Q: The target is a YCII-related domain-containing protein from Rhodotorula, possibly just one domain of it.

Target sequence: MSGPAHSAPAPYGPNVWDVPLPKPADEMKVFHGVLPDFKEGSKRMECRAAHIVYAKVAFQRGWIISGGAIFADEDSTEMVGSWILLRAESLKQARSLLEQDVYTTGGAWDPSQFELRPIAIAPLAQEGDGGSFAAYLESAKK

Starting binder: PEWYERMSPEEKRQVKEVERIAPYFDEKFRRIAEAAGSTRPATLQELEEALRQVTDPQEKEHLQLYIWYRFW

The two are predicted to dock like this:
Amino acid sequence: MSGPAHSAPAPYGPNVWDVPLPKPADEMKVFHGVLPDFKEGSKRMECRAAHIVYAKVAFQRGWIISGGAIFADEDSTEMVGSWILLRAESLKQARSLLEQDVYTTGGAWDPSQFELRPIAIAPLAQEGDGGSFAAYLESAKK
Amino acid sequence: PEWYERMSPEEKRQVKEVERIAPYFDEKFRRIAEAAGSTRPATLQELEEALRQVTDPQEKEHLQLYIWYRFW
């Protein structure tokens, strides 16, 4: 891969995630994201089926490690955004990929509110009383 | 919407599949809850347990898509 991720959008409505990783997965940087929906008028419901189709590809390709909805509070099923763990070559590439996700282009996520940070995921080899994070991640991929 | 119009035919077929399976599983789990005297939606834990019990590969894939639909 030779160009910046955000500089050359495809001419057809491509799934931004349907591209091989530029490096082995264990050589990619990892980022955590909090991706709020628009407070009013979020189109999450309208684009949800499409987002799931594309997110499955992102998991299969290795871009998205894990993610899911953020609920309005601990007792609510109302979705107000998403959290995500993703691989990218840089913070700028991570932001560019998320800005091209159908939840952004379709008006669900408000990109002006994105919070992205580089992170490490601790390598937990043993299962604790509540199960391992690795087992949880593997279940989400299937 | 513009994002849908730009999808490939195969991507559109997959979107329609998600849209078909969502009410199917909504109704399936609603009936299970009614049999147990409940009106609340199945929790993630209950859905993940159901997923572990499914043996048919296609049904398992559809249920996984439904879980993503409920929680993404």

How does this 72-residue minibinder sit?

A: Mostly along the target helix that includes A49 to K56. The binder's W3, M7, E11, Q14, V15 and V18 meet one side, around target A49, A50, V53 and Y54. Its W68, Y69 and W72 gather around target R48, H51 and I52, while its F71 forms a backbone hydrogen bond with target A69. All structures here are computed models, and every binding outcome is a prediction drawn from them, not a measurement.

Q: With that design as the baseline, how does the first step, E11→R/K16→H/W72→Q, alter the interaction?

A: The predicted interaction is enhanced, making this the new baseline. Binder R11 stays against target Y54, trading a hydrogen bond there for a salt bridge with target D18. Binder Q72 gives up tryptophan's broad contacts and rests against target I52, while position 16 has no steady partner either way. The new charge pair may help, but no single mutation can take the credit.

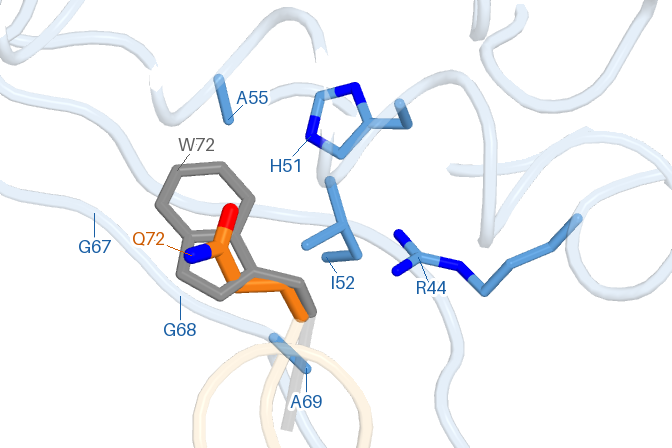
W72→Q near target R44, H51 and I52, with the old side chain gray, the new one orange and target residues blue. Only one of the repeated predictions is pictured each time, with dashes for its possible hydrogen bonds; only those that persist from model to model count as bonds in the text.

Q: What happens to binding with E19→K?

A: Predicted binding decreases sharply, and the model finds no reliable placement. Binder E19 lies against target A49. A positive charge may be unwelcome so near target R48, though the contacts don't establish that.

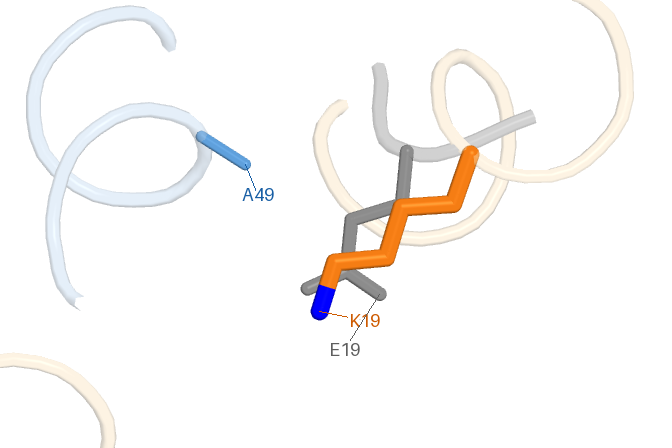
E19→K beside target A49, with the variant laid onto the earlier pose.

Q: Is L51→F/K60→M/F71→L an improvement?

A: No, a large predicted regression, with no convincing bound arrangement. Binder L51 and K60 only graze the target's C-terminal end, whereas binder F71 bonds to the backbone of target A69 and meets the target's own F71. Losing that aromatic pairing could matter, but the mutations aren't separated.

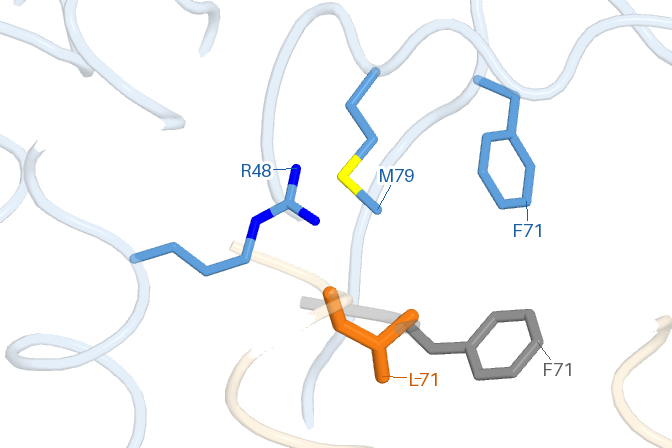
Binder F71→L near target R48, F71 and M79, with the variant laid onto the earlier pose.

Q: Is binding lost with M7→F?

A: Yes, predicted binding declines. Binder M7 rests on target Y54, and phenylalanine reaches target A50 and V102 as well. Elsewhere, binder P9 leaves target Y12, and binder Y69 loses its backbone bond to target R48. The rigid ring may gain local contact at the expense of the overall fit.

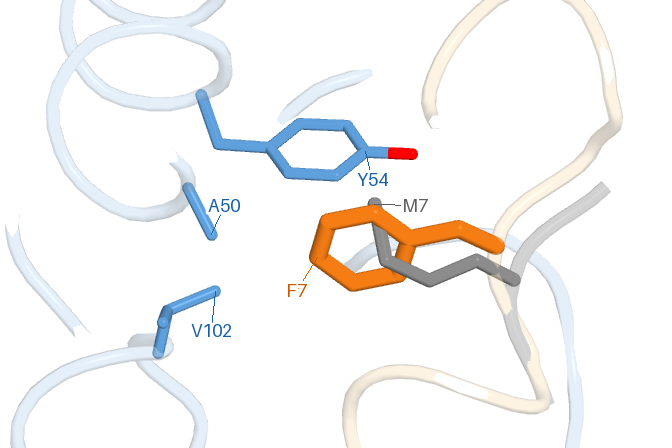
M7→F among target A50, Y54 and V102.

Q: How does R6→Y alter the interaction?

A: It is greatly diminished in the prediction. Both side chains merely brush the target loop around Y12. With tyrosine, however, binder W3 leaves target C47, A50 and V102 and meets target Y12 instead. The cost probably lies in unseating that tryptophan from its hydrophobic site.

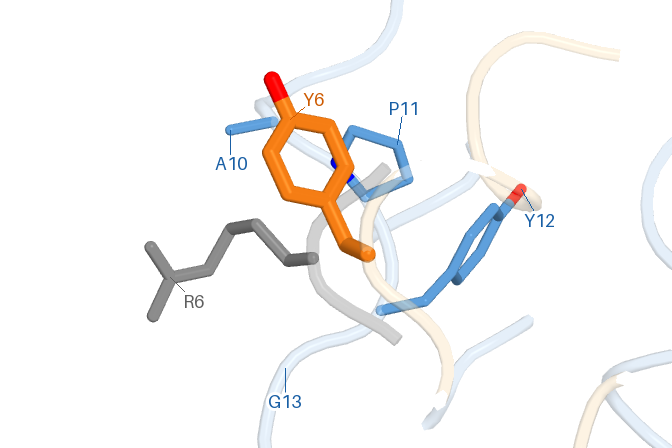
R6→Y beside target P11, Y12 and G13.

Q: What happens with W68→M?

A: Predicted binding increases, and this becomes the baseline. Methionine keeps tryptophan's contacts with target I52 and K56, and binder E61 gains a salt bridge with that same lysine. A slimmer, flexible side chain may cover the patch while leaving room for the charges to pair.

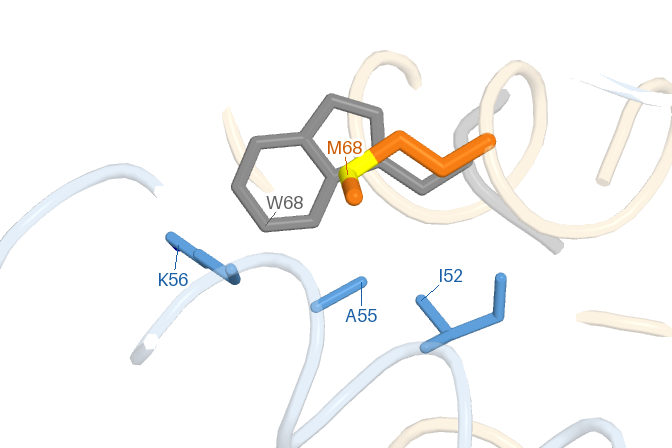
W68→M against target I52, A55 and K56.

Q: Does E48→L improve binding?

A: No; predicted binding is neither better nor worse, so E48 stays. The glutamate lies against target Y136 and hydrogen-bonds to it. Leucine keeps the contact, drops the bond and adds target A140, apparently an even trade.

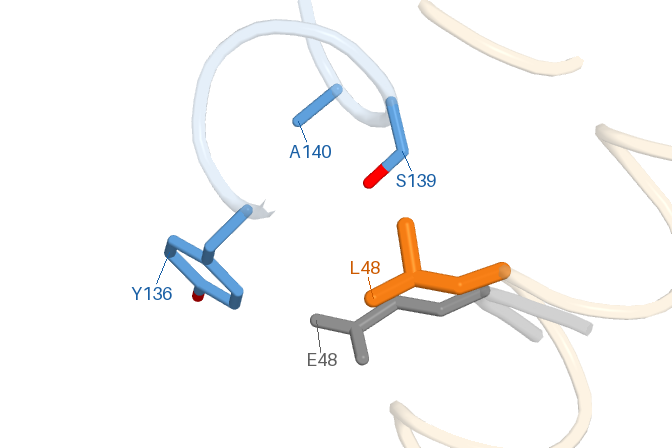
E48→L near target Y136, S139 and A140.

Q: Is binding lost with W3→M/R6→I/Y69→Q?

A: Yes, predicted binding falls steeply, and no dependable pose emerges. The step removes binder W3's rings from target C47, A50 and V102, and binder Y69's ring from target R48, besides changing the lightly engaged position 6. Either aromatic loss could hurt, but this step can't apportion the blame.

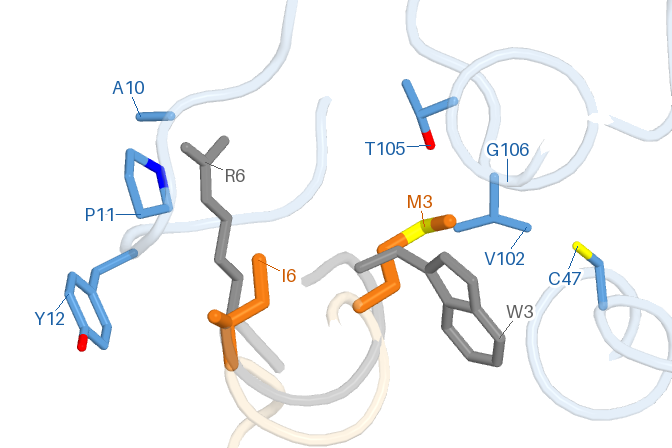
W3→M and R6→I near target Y12, C47 and V102.

Q: How does R11→K/L51→I/L65→I alter the interaction?

A: The predicted interaction is essentially unaltered, and the baseline stands. Binder K11 lies against target V53 and Y54, without arginine's salt bridge to target D18. Neither isoleucine has a steady partner, where the binder's leucines met target A140 or grazed target I52 and K56. The salt bridge therefore seems dispensable, at least in this combination.

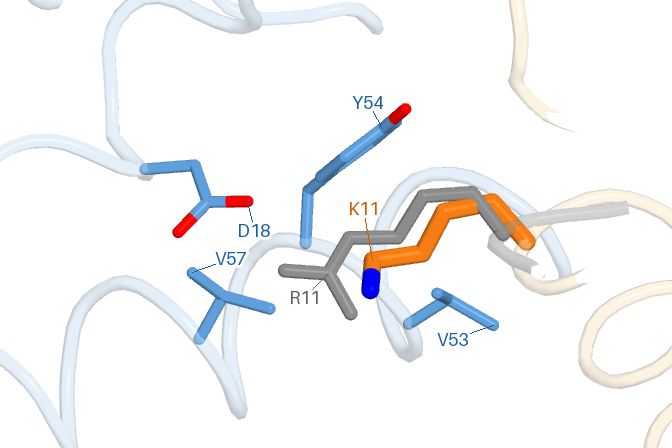
R11→K near target D18, V53 and Y54.

Q: What happens to binding with V15→I?

A: It decreases sharply in the model. Both side chains touch target A49, A50 and V53, so the contacts don't explain the drop. Possibly valine already fills the space between the helices, leaving no room for another carbon.

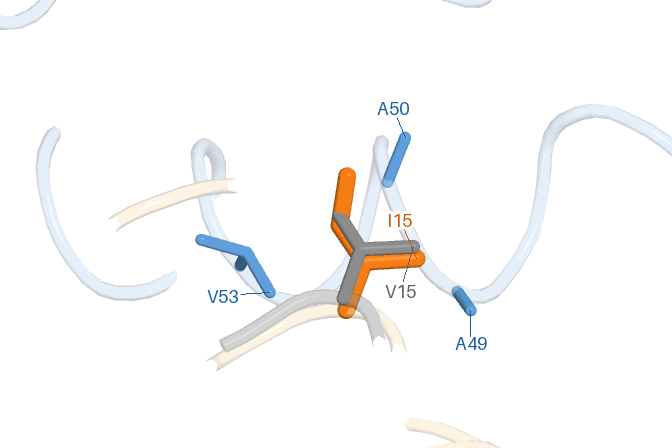
V15→I against target A49, A50 and V53.

Q: Is Y69→Q alone an improvement?

A: No, a large predicted regression. Tyrosine lies along target R48. Glutamine has a backbone hydrogen bond to that residue but rests against target I52, and binder Q72 loses its backbone bond to target R44. A broad ring probably suits arginine's long, flat-tipped side chain better. This mutation could also account for much of the earlier W3→M/R6→I/Y69→Q result.

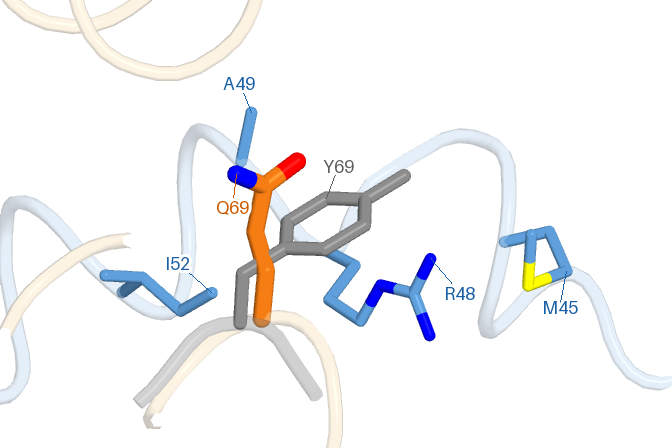
Y69→Q near target R48, A49 and I52.

Q: Is binding lost with Q72→M?

A: No, a gain is predicted, and the baseline now carries M72. Like glutamine, it touches target I52 and makes backbone bonds to target R44 and Y103. Binder M68 additionally reaches target A55, and binder Y69 reaches target I52. A nonpolar chain of similar length plausibly draws this hydrophobic cluster together.

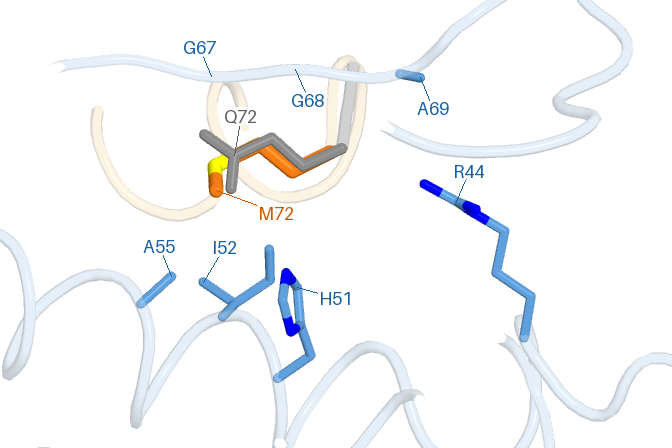
Q72→M near target R44, H51 and I52.

Q: How does Y4→I/R11→F/R70→I alter the interaction?

A: The predicted interaction is greatly diminished, and the binder shifts. Its F11 spreads over target A50, V53 and Y54 without the salt bridge to target D18, while its M7 loses target Y54. Binder position 4 has no steady partner, and position 70 only skims the target, before and after. The new ring may crowd out M7, but the isoleucines could also disturb the binder's fold.

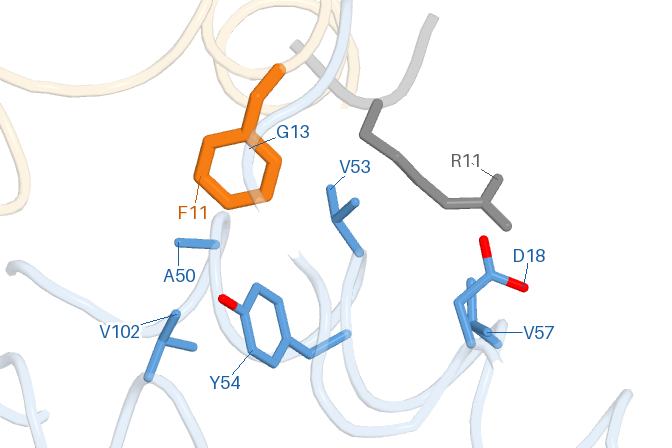
R11→F near target D18, A50, V53 and Y54.

Q: What happens with M7→A?

A: Predicted binding decreases heavily. Methionine covers target A50 and Y54, while alanine scarcely reaches the tyrosine. Binder W3 also loses target C47, and binder M68 loses target A55. Taken with the phenylalanine result, this suggests the site needs both reach and flexibility.

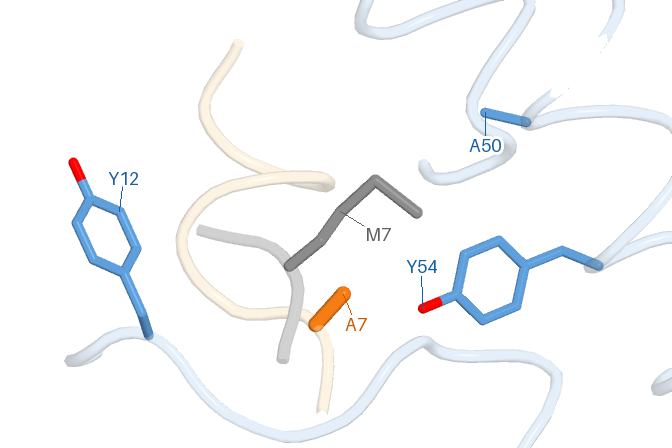
M7→A near target Y12, A50 and Y54.

Q: Does Q14→Y improve binding?

A: No, the model shows a large regression. Tyrosine keeps glutamine's contact with target V53 and adds a hydrogen bond to target K56. But binder E61 loses its salt bridge to that lysine, and binder M68 and M72 lose target A55 and I52, respectively. The new bond seems to compete with a more useful arrangement.

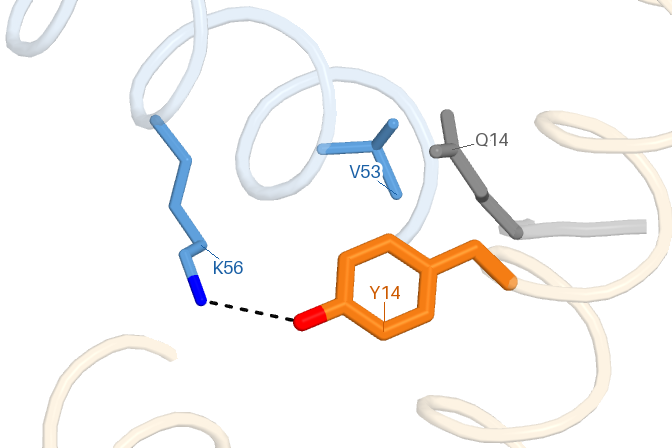
Q14→Y beside target V53 and K56.

Q: Is binding lost with Q64→N?

A: No, predicted binding is about preserved, and Q64 stays. The shorter asparagine gives up glutamine's hydrogen bond to the backbone of target K141, and binder M68 slips off target A55. That bond at the target's tail appears to contribute little.

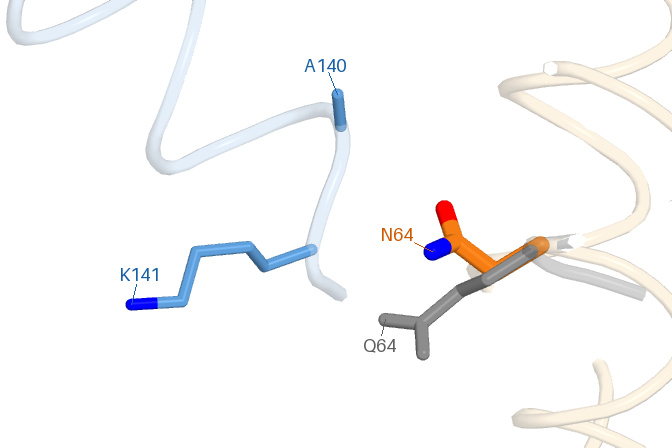
Q64→N near target A140 and K141.

Q: How does R11→E/M68→W/M72→F alter the interaction?

A: It is greatly diminished in the prediction. Binder E11 swaps the salt bridge to target D18 for a hydrogen bond to target Y54, and binder W68 extends to target F59. Binder F72 spreads to target H51, A55, I64 and G67 but loses the backbone bond to target Y103. Wider contact evidently needn't mean a better fit. Tryptophan has already fared worse than methionine at 68, though the other mutations may contribute.

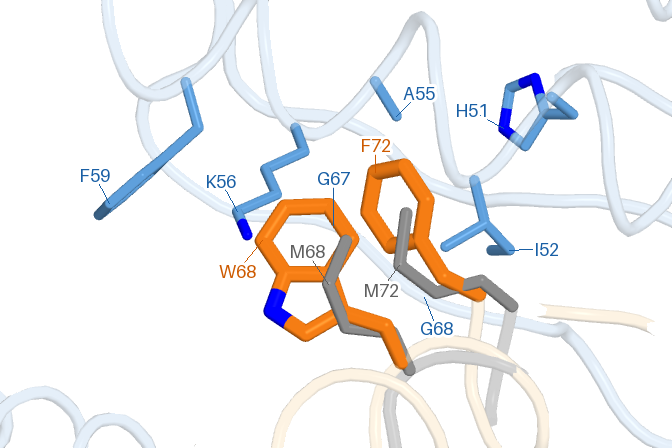
M72→F and M68→W near target H51, I52, K56 and F59.

Q: What happens with R6→K?

A: Predicted binding stays put, and so does the baseline. Arginine grazes target Y12, and lysine grazes target P11 and Y12. Unlike tyrosine, another flexible, positive side chain seems to leave binder W3 undisturbed.

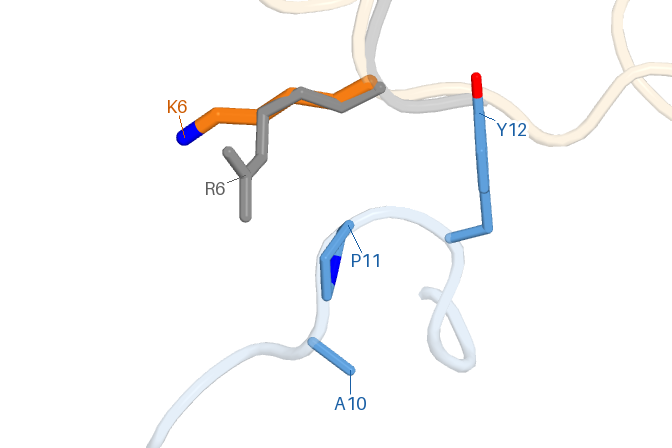
R6→K beside target A10, P11 and Y12.

Q: Is E48→P/M68→L/Y69→F an improvement?

A: No, a large predicted regression. Binder P48 still touches target Y136 but loses the hydrogen bond, and binder L68 keeps target I52 and K56 but not A55. Binder F69 retains tyrosine's partners, target R48 and I52, adding a backbone bond to the arginine. Since leucine is tolerated at 48, the lost bond is an unlikely cause. Proline may distort the binder's third helix, but no mutation is isolated here.

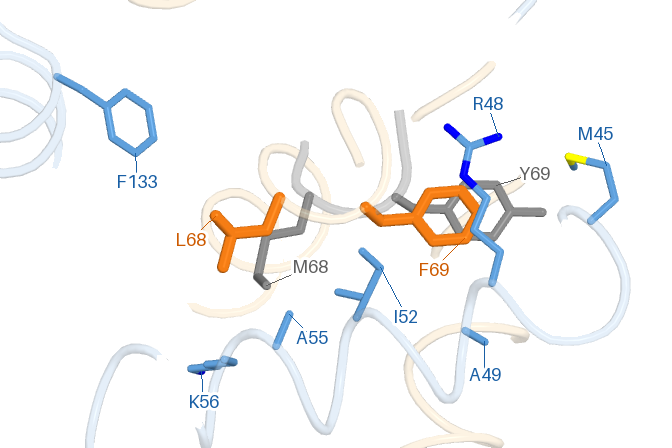
Y69→F and M68→L near target R48, I52, A55 and K56.

Q: Which design comes out best?

A: The one carrying E11→R/K16→H/W68→M/W72→M. Its predicted binding is far better than the starting design's, and its interface is modelled with confidence.

Final binder: PEWYERMSPERKRQVHEVERIAPYFDEKFRRIAEAAGSTRPATLQELEEALRQVTDPQEKEHLQLYIMYRFM

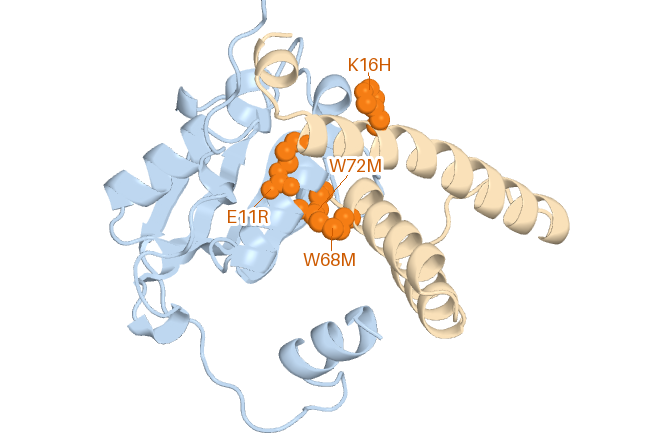
The final complex, with the target pale blue, the binder pale orange and side chains that differ from the start as orange spheres.

Q: So what does this target want from a binder?

A: The predictions favor a close, largely nonpolar fit along the target helix from C47 to K56. On one side, that means the binder's large aromatic W3 against target C47, A50 and V102, flexible M7 over target A50 and Y54, and compact V15 against target A49 and A50. On the other, they favor methionines at binder positions 68 and 72 around target I52, and tyrosine at 69 along target R48, with the binder's last residues making backbone bonds to target R44, A69 and Y103.

Around this core, they favor keeping binder E19 and leaving target K56 free to pair with binder E61. Arginine or lysine suits binder position 6, and apparently 11 too, while the side-chain hydrogen bonds from 48 and 64 look optional. What they disfavor is an aromatic ring at binder position 6, 7 or 14, extra bulk at 15 or 68, alanine at 7, lysine at 19 and glutamine at 69. An added contact is a poor bargain when it displaces the ones that seat the binder.